Interviewer: A tryptophan sits on one of the helices of this site, among both charged and nonpolar neighbours. The target is a DUF7674 domain-containing protein from Sphingobacteriaceae: MNKINQDEIPDIISAEIPEIKREISELSRENLAGALQVVVSYIRDRITVHEIAKVIYSISLVGWIYNCGNERVKDLIENLFVRSFNGMRKLCSQYEWGLIEKRIPIKLLTVYTKQQY

The starting nanobody, numbered sequentially along its chain, is: QVQLVESGGGSVQAGGSLRLSCAASGTVFELYAMGWFRQAPGKEREGVAALKVLSGTTYYADSVKGRFTVSLDNAKNTVYLQMNSLKPEDTALYYCAAKSQFRGRLLSPSSYNYWGQGTQVTVSA

Co-folded model of the target and the binder:
């Protein structure tokens, strides 16, 4: 049995990343893909201003949502959020990506690694 | 399926200190929060201290603020409750608890779905 309902995910993201609450609130509750894209944009913005701790926290939050979500939630995270990791990596120095990568939740890192081949 | 095992309870004189430990095992990656609760004889179980696992944000009951500290060792999946300046009214059975749900107040026992066996703390005058 899943630990969170899909319709709770916007509230979870807004509570844990308050900087994007307004953008999340403009989406329908069913639009998880849009919510994940907002999180990706937020992460990219945090990288450009070198707020690496906020990047790590945001990825960890999506990892927790992945762990607790149903298969549809997992599929969306894999195909939208994890697919965005290469774009995030390109914005980082080698040092910054090293810090981020070692803190990526293992289940997301496994997906990412498989996607490279 | 999270299992919680408390340790560190015991007897101490007023003004003393104890540190409780709670080791978590199983699907710990699902946890949103962990906390400490207590129940004195004839009283309802009450929240003492809790933290959000991802952010480390802590929450305390007013009766223990400044005396108790909750912390988490992520490497060991172990949450601690450091109890200083203990008073006889702190005497209770102390429970570790964890929740995997987002909703619910962090010091509310009804919000928690995993519980340890409890460890007794006795504070003599």
């Amino acid at each position: 049995m899943n630990k969170i309902n899909q319709d709770e995910i916007p509230d979870i993201i807004s509570a844990e990343i308050p900087e994007i609450k307004r953008e999340i609130s403009e989406l329908s509750r069913e639009n998880l893909a849009g919510a994940l894209q907002v999180v990706v944009s937020y992460i990219r913005d945090r990288i450009t201003v070198h707020e690496i701790a906020k990047v790590i926290y945001s990825i960890s939050l999506v990892g927790w949502i992945y762990n607790c979500g149903n298969e549809r939630v997992k599929d969306l995270i894999e195909n939208l959020f994890v697919r965005s990791f290469n774009g995030m990596r390109k914005l980082c120095s080698q040092y910054e990506w090293g810090l981020i990568e070692k803190r990526i939740p293992i289940k997301l890192l496994t997906v990412y690694t498989k996607q490279q081949y | 399926q999270v299992q919680l095992v408390e340790s560190g309870g015991g007897s101490v004189q007023a003004g003393g200190s104890l540190r409780l430990s709670c080791a978590a095992s199983g699907t710990v990656f699902e946890l949103y929060a962990m906390g400490w609760f207590r129940q004195a004889p004839g009283k309802e179980r009450e929240g003492v201290a809790a933290l959000k696992v991802l952010s480390g944000t802590t929450y305390y009951a007013d009766s223990v603020k400044g005396r108790f500290t909750v912390s988490l060792d992520n490497a060991k999946n172990t949450v601690y409750l450091q109890m200083n300046s203990l008073k006889p009214e702190d005497t209770a059975l102390y429970y570790c608890a964890a929740k995997s749900q987002f909703r619910g107040r962090l010091l509310s026992p009804s919000s928690y779905n995993y519980w340890g066996q409890g460890t007794q703390v006795t504070v003599s005058a």

What are we working from?

Designer: The structures and the effects on binding all come from computation, with nothing measured. The tryptophan is the target's Trp64, which the binder meets with CDR1 and CDR2. Each mutant is compared with the incumbent, the best design so far.

Interviewer: Take the binder's arginine 103 to aspartate, in CDR3.

Designer: Arg103 forms salt bridges with the target's Glu8 and Asp11, though it lies near the target's Arg29. Predicted affinity falls sharply. No reliable binding mode emerges, probably because aspartate confronts two carboxylates with a third.

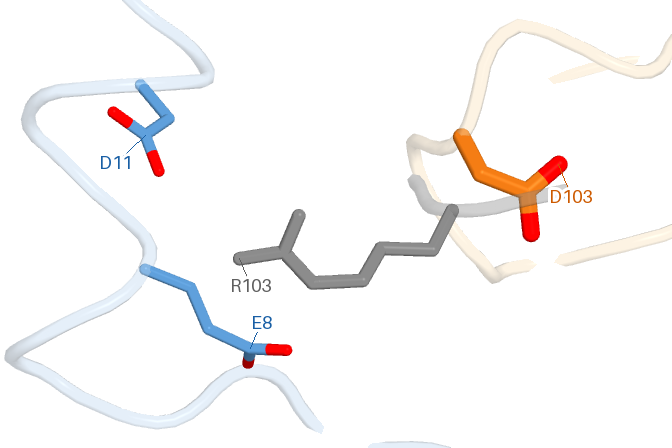
Arginine 103 to aspartate beside Glu8 and Asp11, with the old side chain gray, the new one orange and target residues blue. Throughout, dashed lines are the polar contacts of just the one model drawn; the description keeps to bonds found in a majority of the models.

Interviewer: What about serine 55 to isoleucine, in CDR2?

Designer: Ser55 rests against the target's Tyr57. The substitution is predicted to impair binding severely. The binder's placement becomes uncertain, and a branched side chain may be too bulky here.

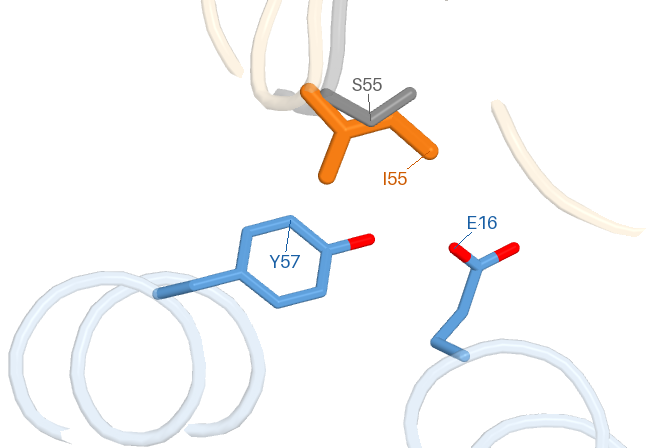
Serine 55 to isoleucine near the target's Glu16 and Tyr57, with the mutant overlaid on the earlier pose.

Interviewer: And tyrosine 114 to asparagine, in CDR3?

Designer: Tyr114 only grazes the target's Lys3. Predicted affinity is far lower, with no dependable pose. So faint a contact cannot explain that; perhaps the ring supports the loop's shape.

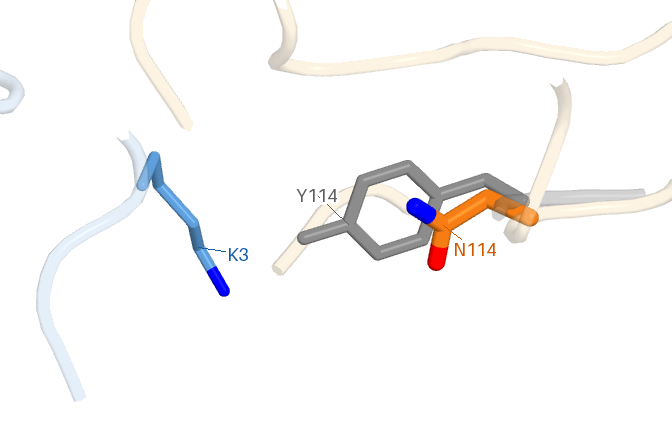
Tyrosine 114 to asparagine near the target's Lys3, with the mutant overlaid on the earlier pose.

Interviewer: In CDR1, how does leucine 31 to isoleucine fare?

Designer: The backbone of Leu31 hydrogen-bonds to the target's Trp64. Predicted affinity rises, and this mutant becomes the incumbent. Ile31 merely brushes Trp64, so the contacts leave the gain unexplained.

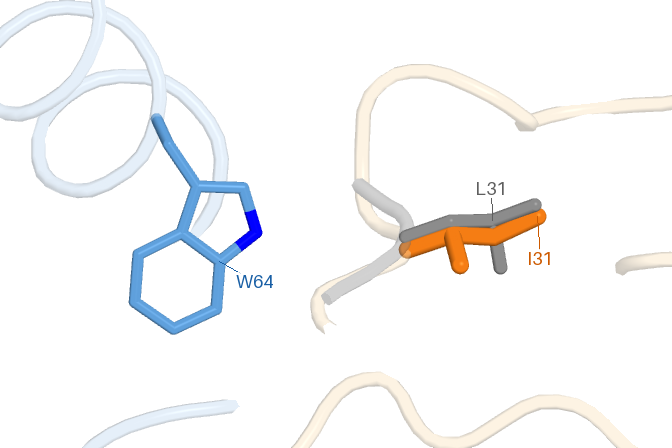
Leucine 31 to isoleucine beside the target's Trp64.

Interviewer: Nearby, what of phenylalanine 29 to aspartate?

Designer: Phe29 lies against the target's Asn67. Predicted affinity increases, so Asp29 joins Ile31 in the incumbent. It keeps that contact, hydrogen-bonds to Asn67 through its backbone and forms a salt bridge with the target's Lys107. The binder's Glu30 also gains a salt bridge to the target's Lys3. An acidic loop seems to suit these flanking lysines.

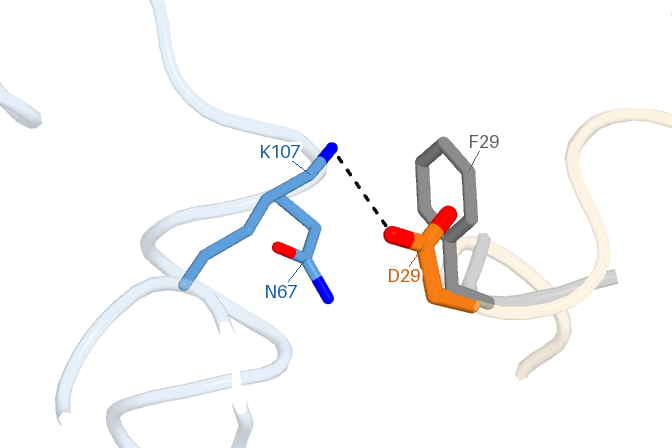
Phenylalanine 29 to aspartate with the target's Asn67 and Lys107.

Interviewer: Consider leucine 54 to phenylalanine, in CDR2.

Designer: Leu54 nestles against the target's Ser60, Leu61 and Trp64. Predicted affinity decreases. The ring reaches the same three residues, so the contacts offer no clear cause.

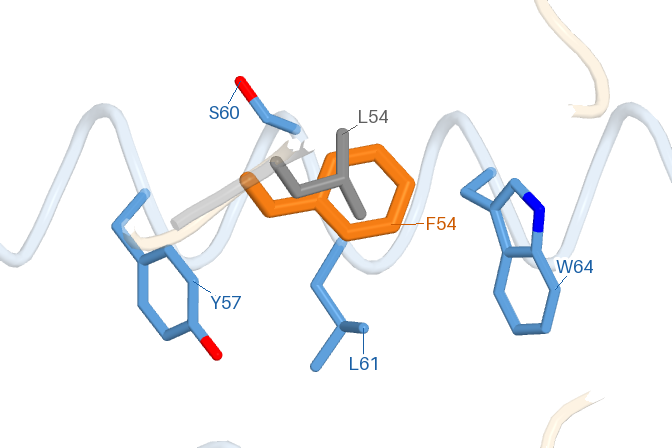
Leucine 54 to phenylalanine among the target's Tyr57, Ser60, Leu61 and Trp64.

Interviewer: What happens with serine 100 to tyrosine, in CDR3?

Designer: Ser100 sits against the target's Lys3. This is predicted to impair binding. Tyrosine loses that contact and only skims Trp64, suggesting that its bulk finds no useful seat.

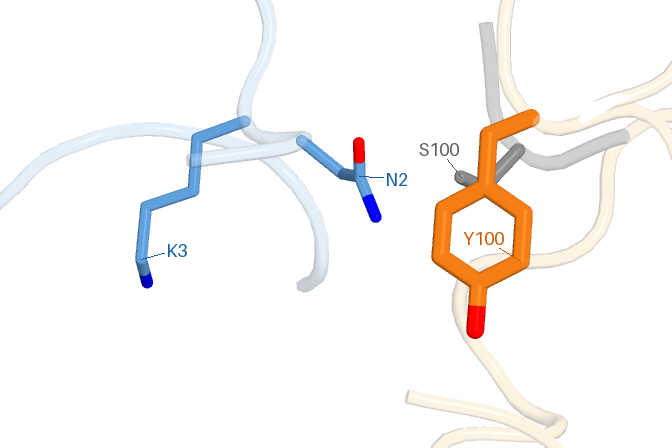
Serine 100 to tyrosine near the target's Asn2 and Lys3.

Interviewer: Suppose leucine 54 to phenylalanine comes with glutamine 101 to serine, in CDR3.

Designer: Leu54 has the same three partners, and Gln101 hardly reaches the target's Lys3. Predicted affinity is higher, and both substitutions enter the incumbent. Phe54 now also contacts the target's Glu16 and Tyr57, while Ser101 has no lasting partner. The binder's Lys52 gains a hydrogen bond to Tyr57, and Ile31 a backbone one to Trp64. Serine may let the loops settle differently, but it is never tested alone, so the gain belongs to the pair.

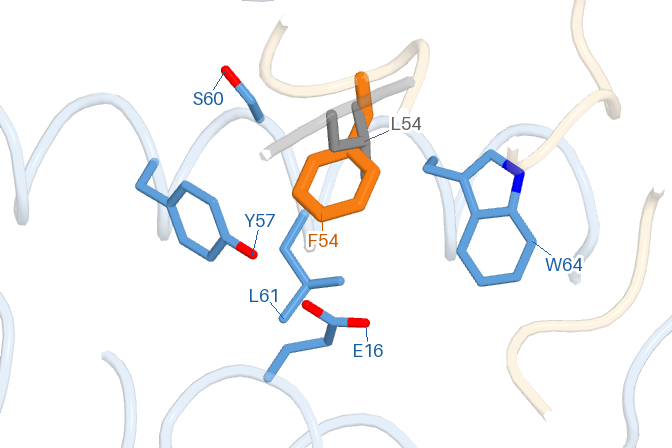
Leucine 54 to phenylalanine among the target's Glu16, Tyr57, Ser60, Leu61 and Trp64.

Interviewer: How about glutamate 30 to serine with phenylalanine 54 to isoleucine?

Designer: On the target, Glu30 hydrogen-bonds to Asn2, pairs with Lys3, touches Cys68 and makes a backbone hydrogen bond to Trp64. Phe54 covers its five partners. Predicted affinity falls steeply. Ser30 retains only the backbone bond, Ile54 loses Ser60, and the binder's Lys52 loses its bond to Tyr57. Either substitution could be responsible.

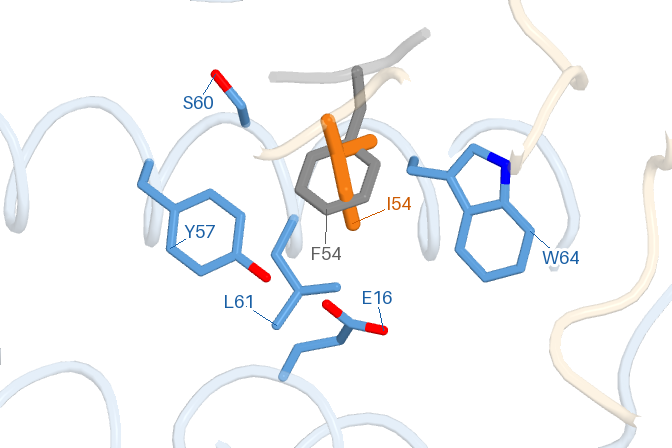
Phenylalanine 54 to isoleucine among the target's Glu16, Tyr57, Ser60, Leu61 and Trp64.

Interviewer: And aspartate 29 to glycine with phenylalanine 102 to lysine?

Designer: Asp29 holds the target's Asn67 and Lys107, while Phe102, in CDR3, lies on the target's Asp11, Ile12 and Ala15. Predicted affinity is much lower, and no trustworthy pose remains. Losing a salt bridge and an aromatic contact could each matter.

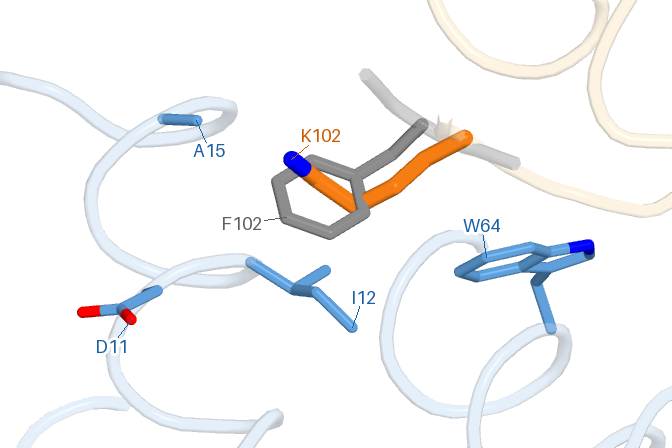
Phenylalanine 102 to lysine near the target's Asp11, Ile12, Ala15 and Trp64.

Interviewer: What does phenylalanine 54 to tryptophan do?

Designer: Phe54 spans the target's Glu16, Tyr57, Ser60, Leu61 and Trp64. Predicted affinity is essentially unchanged, and the incumbent stays. Tryptophan touches all five, so the patch apparently accepts a larger ring without rewarding it.

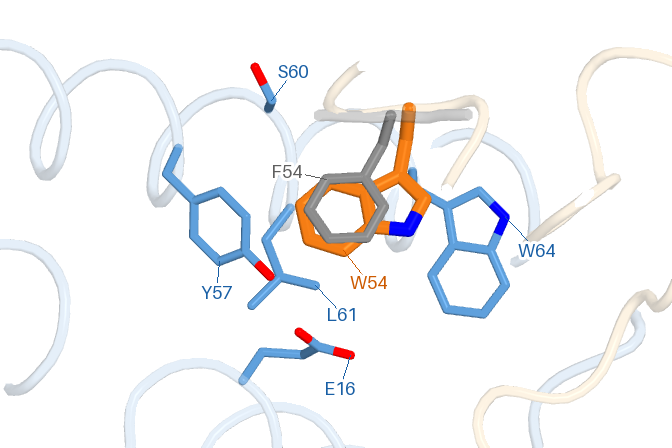
Phenylalanine 54 to tryptophan among the target's Glu16, Tyr57, Ser60, Leu61 and Trp64.

Interviewer: Take aspartate 29 to phenylalanine, the starting residue.

Designer: Asp29 engages the target's Asn67 and Lys107. Predicted affinity decreases greatly. Phenylalanine gives up both and just brushes the target's Trp64 and Cys68. The binder's Glu30 also loses its backbone bond to Trp64 and its contact with Cys68, so the disturbance appears to spread along the loop.

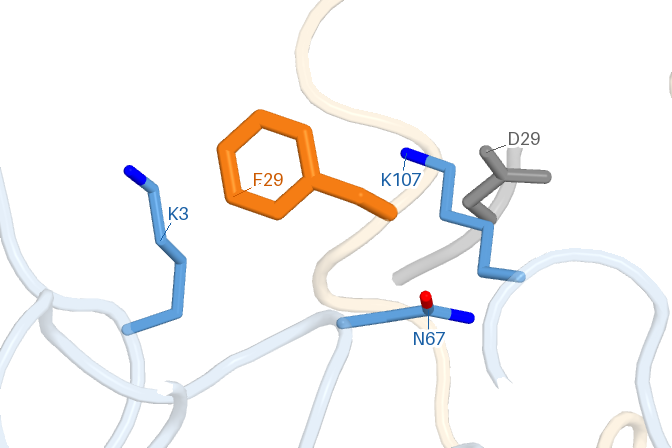
Aspartate 29 to phenylalanine near the target's Lys3, Asn67 and Lys107.

Interviewer: And aspartate 29 to proline?

Designer: The same bonds to Asn67 and Lys107 are at stake. Predicted affinity falls. Pro29 makes no persistent target contact, plausibly because it lacks the charge and restricts the backbone.

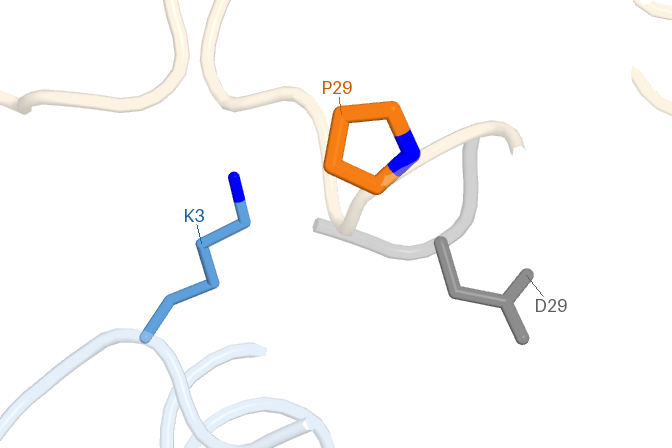
Aspartate 29 to proline near the target's Lys3, with the old binder overlaid on the new pose.

Interviewer: What about phenylalanine 54 to valine?

Designer: The ring covers its five target residues, from Glu16 to Trp64. The substitution is predicted to impair binding badly. Valine misses Glu16 and Leu61, the binder's Lys52 loses its bond to Tyr57, and its Phe102 leaves Ala15. Valine is probably too small to fill the patch.

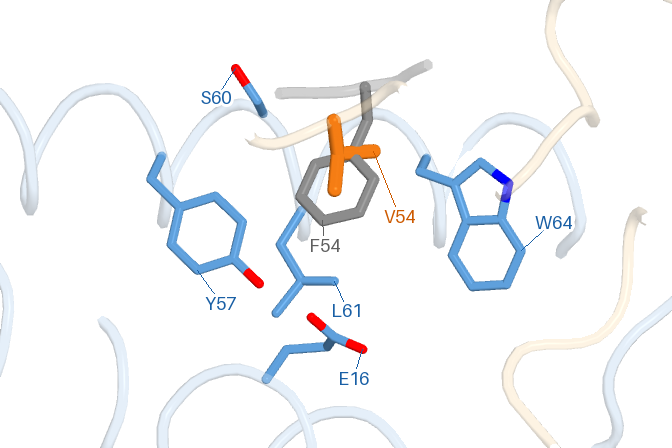
Phenylalanine 54 to valine among the target's Glu16, Tyr57, Ser60, Leu61 and Trp64.

Interviewer: Next door, how does serine 55 to lysine fare?

Designer: Ser55 still leans on the target's Tyr57. Predicted affinity is far lower. Lysine keeps that contact, and the binder's Glu30 and Lys52 gain contacts with Asn67 and Glu16 respectively. However, Lys52 loses its bond to Tyr57, Phe54 leaves Trp64, and Phe102 leaves Ala15. As with isoleucine, extra bulk seems to unseat the binder.

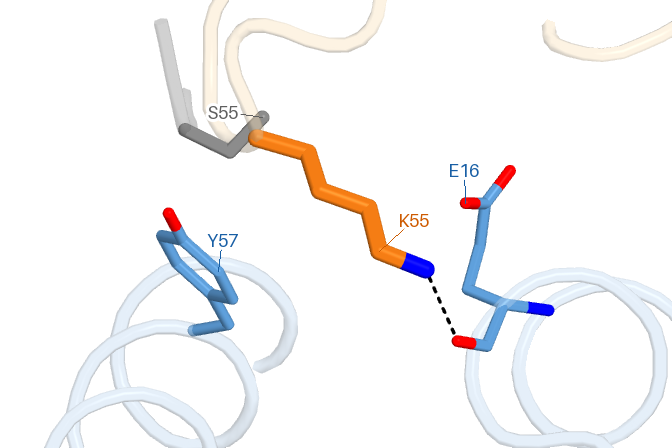
Serine 55 to lysine near the target's Glu16 and Tyr57.

Interviewer: Consider phenylalanine 54 to glutamine with threonine 57 to isoleucine, both in CDR2.

Designer: Phe54 fills its patch, and the binder's Thr57 scarcely meets the target's Tyr57. Predicted affinity falls a long way. Gln54 loses Glu16 and Leu61, Ile57 finds no stable partner, and the binder's Lys52 and Phe102 suffer the same losses as with valine. That resemblance points toward the missing ring, though the two substitutions are not separated.

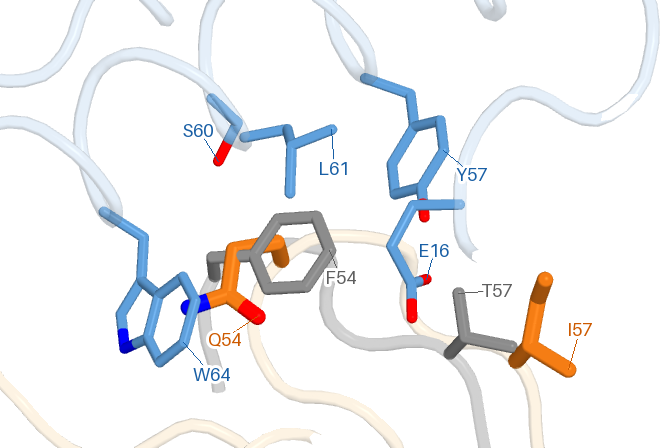
Phenylalanine 54 to glutamine and threonine 57 to isoleucine near the target's Glu16, Tyr57, Ser60, Leu61 and Trp64.

Interviewer: What of glutamate 30 to asparagine with lysine 52 to asparagine?

Designer: Glu30 ties down the target's Asn2, Lys3, Trp64 and Cys68. Lys52, in CDR2, forms a salt bridge with the target's Glu16 and a hydrogen bond with Tyr57. Predicted affinity decreases drastically, leaving no credible pose. Removing two salt bridges is the likely cause, with each one's share unknown.

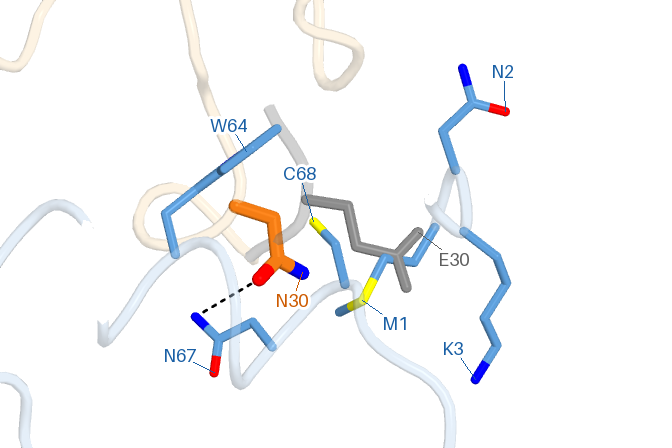
Glutamate 30 to asparagine near the target's Met1, Asn2, Lys3, Trp64, Asn67 and Cys68.

Interviewer: And aspartate 29 to glycine with serine 100 to arginine?

Designer: Asp29 binds the target's Asn67 and Lys107, while Ser100 now only grazes Trp64. Predicted affinity is lower. Gly29 keeps the backbone bond to Asn67 but not the salt bridge, and Arg100 lightly touches the target's Met1, Asn2 and Trp64. Those touches seem a poor trade for a charge pair, though either substitution may contribute.

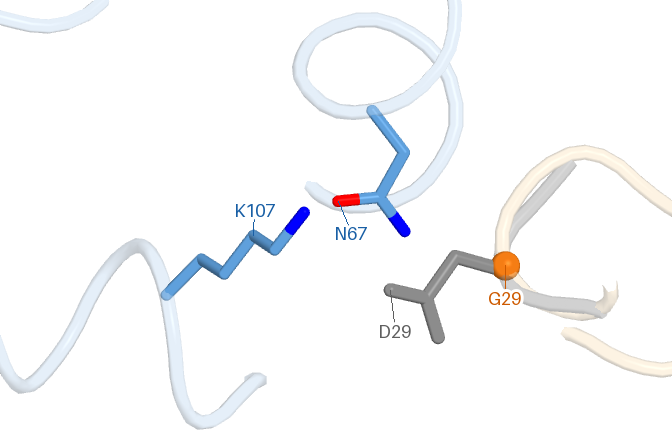
Aspartate 29 to glycine beside the target's Asn67 and Lys107.

Interviewer: Which design comes out on top?

Designer: The incumbent carrying Asp29, Ile31, Phe54 and Ser101. Its predicted affinity is far higher than the starting design's, and its interface is modelled with confidence: QVQLVESGGGSVQAGGSLRLSCAASGTVDEIYAMGWFRQAPGKEREGVAALKVFSGTTYYADSVKGRFTVSLDNAKNTVYLQMNSLKPEDTALYYCAAKSSFRGRLLSPSSYNYWGQGTQVTVSA

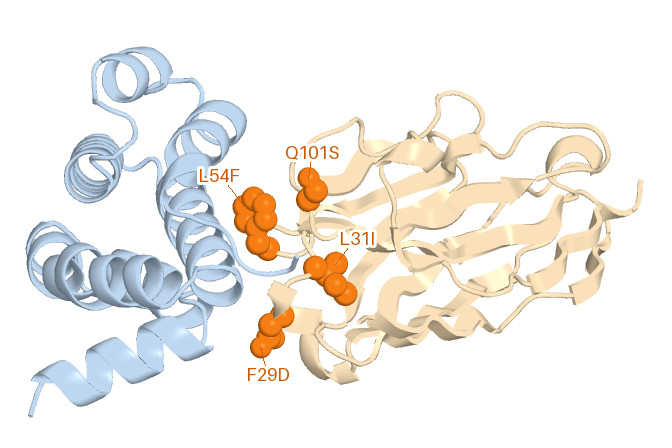
The final complex, with the target pale blue, the binder pale orange and side chains that differ from the start as orange spheres.

Interviewer: So what does this target want from a binder?

Designer: The predictions favor matched charges around an aromatic contact. In CDR1, that means aspartate at 29 for the target's Lys107 and glutamate at 30 for its Lys3, with Ile31 and Tyr32 beside Trp64. Opposite the target's acids, they favor Arg103 for Glu8 and Asp11, and retain Lys52 for Glu16. Position 54 suits phenylalanine or tryptophan when Ser101 is present, and Phe102 covers Ile12 and Ala15. The support for Glu30, Lys52 and Phe102 comes only from contacts and paired substitutions, and Tyr32 is never varied.

The predictions also favor keeping serine at 55 and 100 and tyrosine at 114. They weigh against an acid at 103, a small side chain at 54, bulk at 55 or 100, and giving up the negative charge at 29.